# Designing a minibinder for a charged and oily surface

How can one small protein suit both charged side chains, which favor water, and an oily patch, which favors burial? The target, an N-acetyltransferase domain-containing protein, poses this problem with a site where arginines and lysine lie near exposed leucine and proline.

Target sequence: MQRQVMIKQLSSVEDNIEELTDLLVDVVNDGASIGFLPPLTKEESRAYWDGVIQEDVRCLVIIENERVAGTVQLHVCMKKNGLHRAEIAKLMIHPSARRRGYGRKLLDAAETCAREDKRTLIVLDTRDGDPSNLLYQSHGYLFAGQIPYYARSETGELDATNYYYKLLK

Starting binder sequence: QNSFSFAFEFLVINFKNATEEQLEELAEEQFEEFLKEVRAGVGTLPFFKKDSEEQLRKYFKDFLYDLVQDLRDKEEEEQ

All structures and binding changes here are computed predictions, unconfirmed by measurement. Each mutant is made from, and compared with, the template, meaning the best design so far. Residues numbered up to 79 are the binder's here, and higher numbers are the target's.

## Mutant 1

What does glutamine in place of Tyr59 do to binding? It reduces predicted binding. Both side chains rest against target Pro131, but an aromatic ring probably suits proline's nonpolar surface better than a flexible amide does.

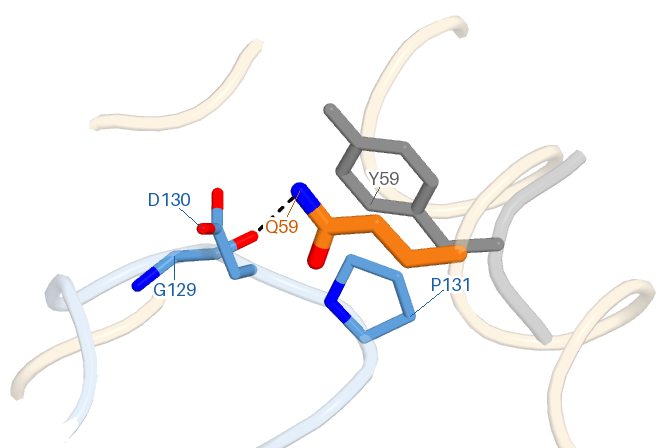
Glutamine (orange) in place of Tyr59 (gray), with target Gly129, Asp130 and Pro131 (blue). Here and below, any dashes link polar atoms that lie close in one sampled model; some don't hold up in repeat predictions, and the text doesn't count them.

## Mutant 2

With phenylalanine in place of Tyr59 and tyrosine in place of Phe63, does binding drop? Yes, predicted binding drops sharply. In the template, Tyr59 meets target Pro131, while Phe63 covers Leu134 and Ser138. The mutant has no reliable modelled placement, and either hydroxyl change could be responsible.

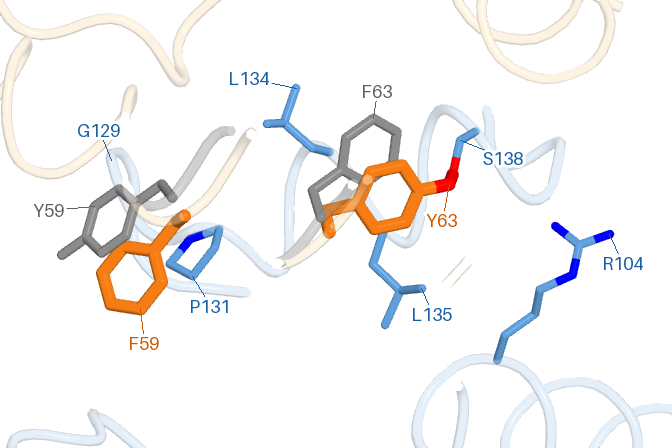
Phenylalanine in place of Tyr59 and tyrosine in place of Phe63, with target Pro131, Leu134 and Ser138.

## Mutant 3

Would methionine in place of Phe34, glutamate in place of both Asp51 and Asp62, and alanine in place of Asp66 raise or lower binding? Lower it greatly, the prediction says. Originally, Phe34 touches target Leu134, Asp51 grazes Gly129, Asp62 pairs with Arg99, and Asp66 hydrogen-bonds to the backbone of Arg100 and Gly101. Alanine's side chain cannot make those bonds, a plausible cost, though the new contacts are uncertain.

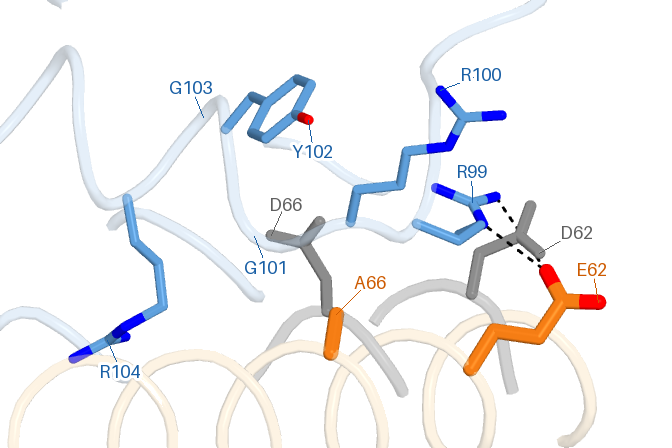
Alanine in place of Asp66 and glutamate in place of Asp62, with target Arg99, Arg100 and Gly101.

## Mutant 4

What follows from isoleucine in place of Phe4, leucine in place of both Phe47 and Phe48, and phenylalanine in place of Leu67? Much weaker predicted binding. In the template, Phe4 and Phe48 share target Leu134, Phe47 brushes Asp128, and Leu67 lies against Arg104. No dependable structure emerges, but all the replacements are hydrophobic, suggesting that shape matters too.

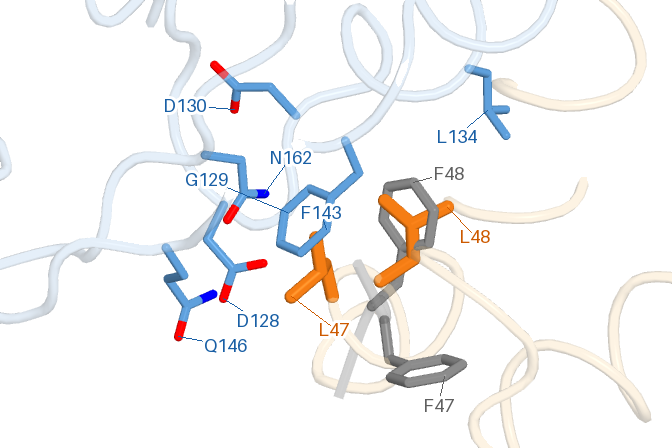
Leucine in place of Phe47 and Phe48, with target Asp128, Gly129 and Leu134.

## Mutant 5

Does binding fall with alanine in place of Phe34 and tyrosine in place of Phe47? Yes, it is predicted to fall steeply. Alanine removes a ring from target Leu134, and tyrosine adds a hydroxyl to a ring that skims Asp128. The resulting complex is too uncertain to explain the loss.

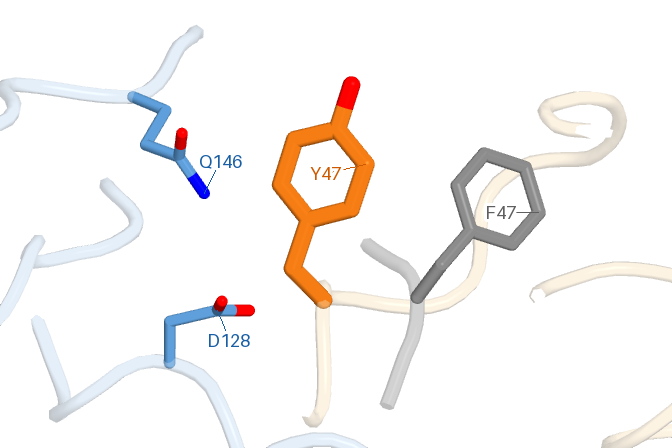
Tyrosine in place of Phe47, with target Asp128 and Gln146.

## Mutant 6

Would arginine in place of Tyr65 strengthen or weaken binding? It is expected to weaken it greatly. Tyr65 lies against target Arg99, so the edit puts one positive charge beside another. Repulsion is a reasonable inference, although the mutant cannot be placed reliably.

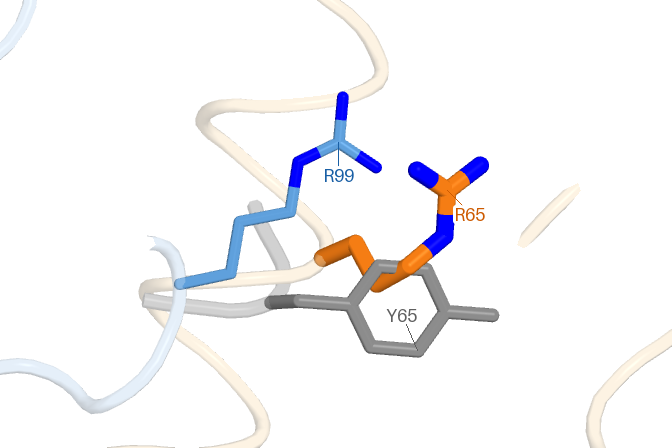
Arginine in place of Tyr65, with target Arg99.

## Mutant 7

How does binding respond to tyrosine in place of Phe34, glutamine in place of Pro46, isoleucine in place of Gln69 and leucine in place of Asp73? Computed binding is greatly reduced. Beforehand, Phe34 meets target Leu134, Pro46 grazes Asp128, Gln69 meets Arg100, and Asp73 forms a salt bridge with Lys105. Losing that bridge may contribute, but the new arrangement is unresolved.

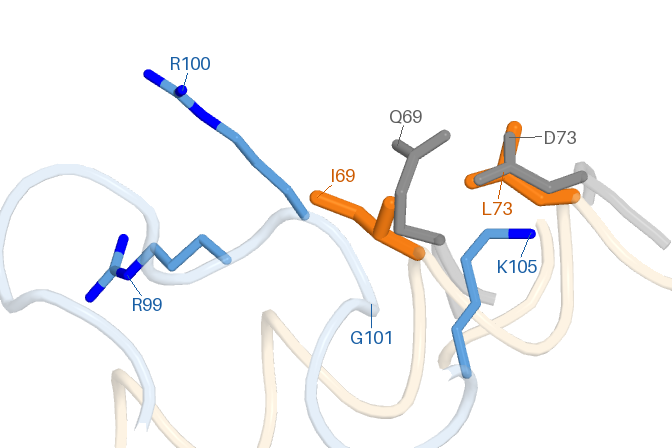
Isoleucine in place of Gln69 and leucine in place of Asp73, with target Arg100 and Lys105.

## Mutant 8

Does glutamate in place of Leu67 make binding drop? Yes, predicted binding drops. Glutamate keeps leucine's contact with target Arg104, adds a salt bridge to it, and hydrogen-bonds to Ser138. These gains do not explain the result; perhaps stripping water from the carboxylate costs more than they repay.

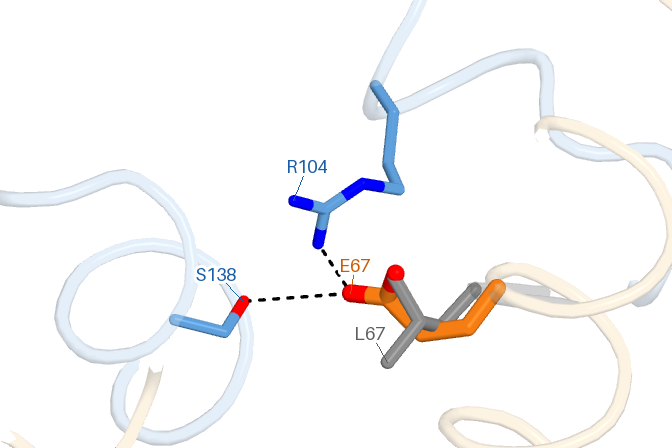
Glutamate in place of Leu67, with target Arg104 and Ser138.

## Mutant 9

Would glycine in place of Pro46 raise or lower binding? Raise it, by prediction, and this mutant becomes the template. Proline only brushes target Asp128, and glycine makes no lasting contact. Nearby, however, binder Thr44 gains packing against target Phe143, and Phe47 against Asp128. A freer backbone may let these neighbors settle.

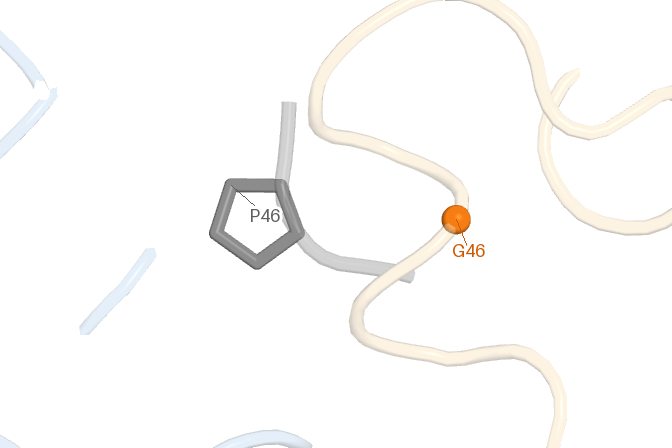
Glycine in place of Pro46, with the old binder laid onto the new pose.

## Mutant 10

What comes of asparagine in place of Thr44, threonine in place of Phe63, histidine in place of Asp66 and tryptophan in place of Gln69? A large predicted loss of binding. In the template, Thr44 hydrogen-bonds to target Gln137, Phe63 covers Leu134, Asp66 holds the backbone from Arg99 to Gly101, and Gln69 touches Arg100. With simultaneous edits and no trustworthy structure, the cause stays open.

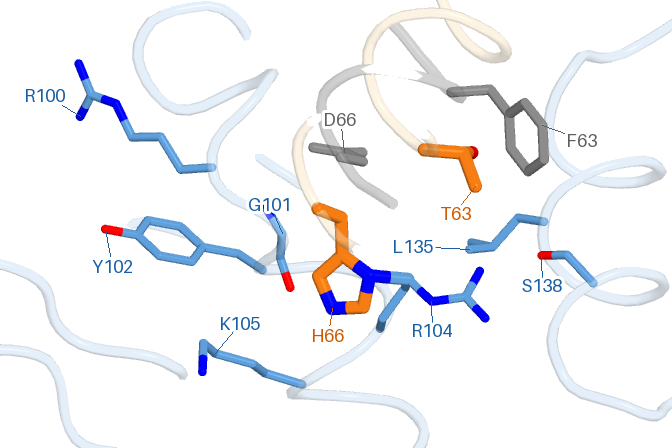
Histidine in place of Asp66 and threonine in place of Phe63, with target Arg100, Gly101 and Ser138.

## Mutant 11

With methionine in place of Ser5 and arginine in place of Lys58, does binding drop? No, predicted binding climbs greatly, and both edits enter the template. Ser5 touches target Ser138, whereas methionine reaches Leu134, which binder Phe4 leaves. Binder Glu9 gains a hydrogen bond to Ser138, Thr44 shifts its packing from Phe143 to Gln137, and Asp70 loses its salt bridge with Lys105. Position 58 stays positive near target Arg98. Repacking around Leu134 may help, but neither edit is isolated.

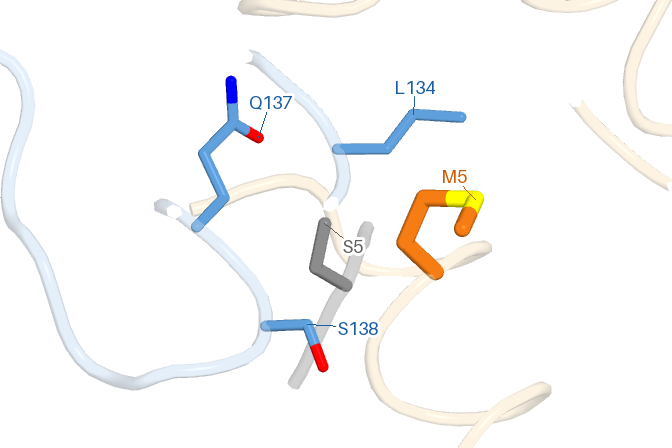
Methionine in place of Ser5, with target Leu134, Gln137 and Ser138.

## Mutant 12

Would glutamine in place of Tyr59 and leucine in place of Phe63 raise or lower binding? They are expected to lower it greatly. Position 59 still meets target Pro131, but leucine scarcely reaches Leu134 and Ser138, which the ring covers. Hydrogen bonds also disappear between binder Glu9 and Ser138, and between the backbones of binder Phe47 and Gly129, suggesting wider loosening.

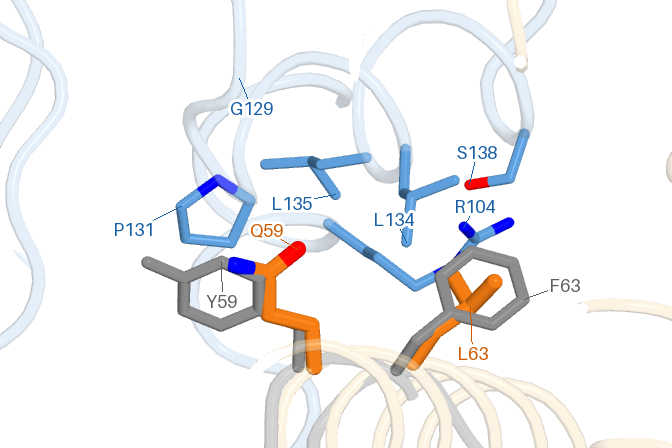
Glutamine in place of Tyr59 and leucine in place of Phe63, with target Pro131, Leu134 and Ser138.

## Mutant 13

What does leucine in place of Phe63 do alone? It reduces predicted binding. Leucine keeps target Leu134 but loses Ser138, and binder Glu9 again loses its hydrogen bond. The larger ring probably fills this space better. The loss is milder than in mutant 12, implying that glutamine at 59 adds a cost there.

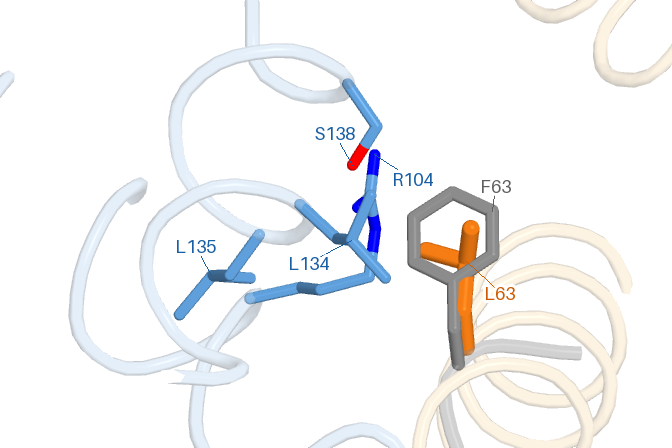
Leucine in place of Phe63, with target Leu134 and Ser138.

## Mutant 14

Does binding fall with asparagine in place of Ser3, tyrosine in place of Phe6, valine in place of Asp51 and phenylalanine in place of Tyr65? No, computed binding rises, and the template takes all four edits. Positions 3 and 6 make no persistent target contact before or after, while 51 stays against Gly129 and 65 against Arg99. Elsewhere, binder Glu24 gains a salt bridge with Arg99, Phe48 reaches Pro131, and Met5 leaves Leu134. The benefit may be indirect and cannot be assigned to one edit.

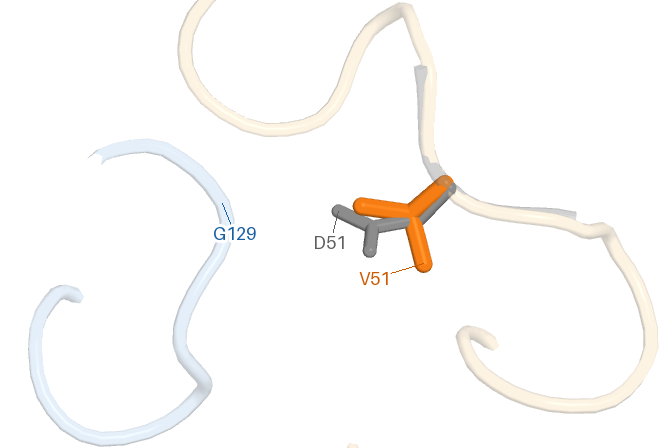
Valine in place of Asp51, with target Gly129.

## Mutant 15

Would proline in place of Thr44 and glutamine in place of Tyr59 strengthen or weaken binding? Weaken it greatly, by prediction. Proline touches target Gln137 but lacks threonine's hydrogen bond to it, while position 59 remains against Pro131. Binder Phe48 loses Asp130 and Pro131, and Glu9 its hydrogen bond to Ser138. Those losses apparently outweigh renewed packing by Met5 and Phe47.

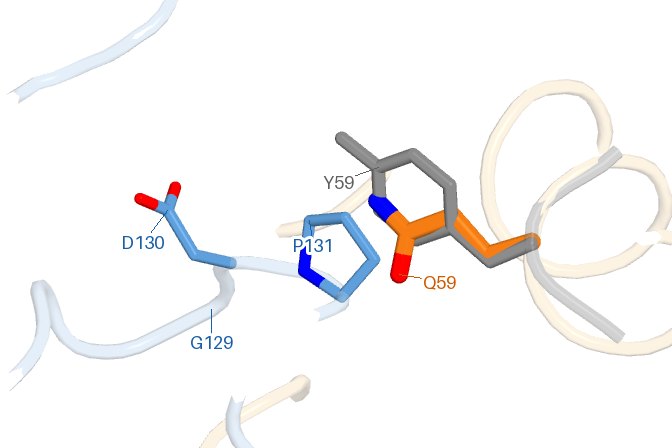
Glutamine in place of Tyr59, with target Gly129, Asp130 and Pro131.

## What this target wants

The best design is mutant 14, which also carries the edits of mutants 9 and 11 and is predicted to bind far better than the start.

Final binder sequence: QNNFMYAFEFLVINFKNATEEQLEELAEEQFEEFLKEVRAGVGTLGFFKKVSEEQLRRYFKDFLFDLVQDLRDKEEEEQ

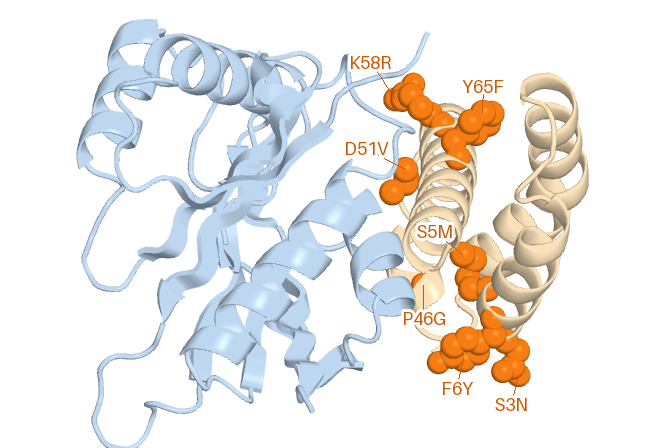
The final complex, with the target pale blue, the binder pale orange and side chains that differ from the start as orange spheres.

The predictions favor aromatic cover over target Pro131 and Leu134, supplied by binder Phe34, Phe48, Tyr59 and Phe63, with single edits supporting the last two. Beside this patch they favor glycine over proline at 46, and hydrogen bonds from Glu9 to target Ser138 and from Thr44 to Gln137. Met5 and Arg58 are supported only as a pair.

Along the target's basic stretch, the favored design puts acids at 24 and 62 for Arg99, at 66 for the loop backbone and at 73 for Lys105, though none is tested alone. It also keeps an aromatic ring at 65 against Arg99 and leucine at 67 against Arg104. The predictions argue against giving up the rings at 59 and 63, placing a positive charge at 65, or trading leucine at 67 for an acid, even one that forms a salt bridge.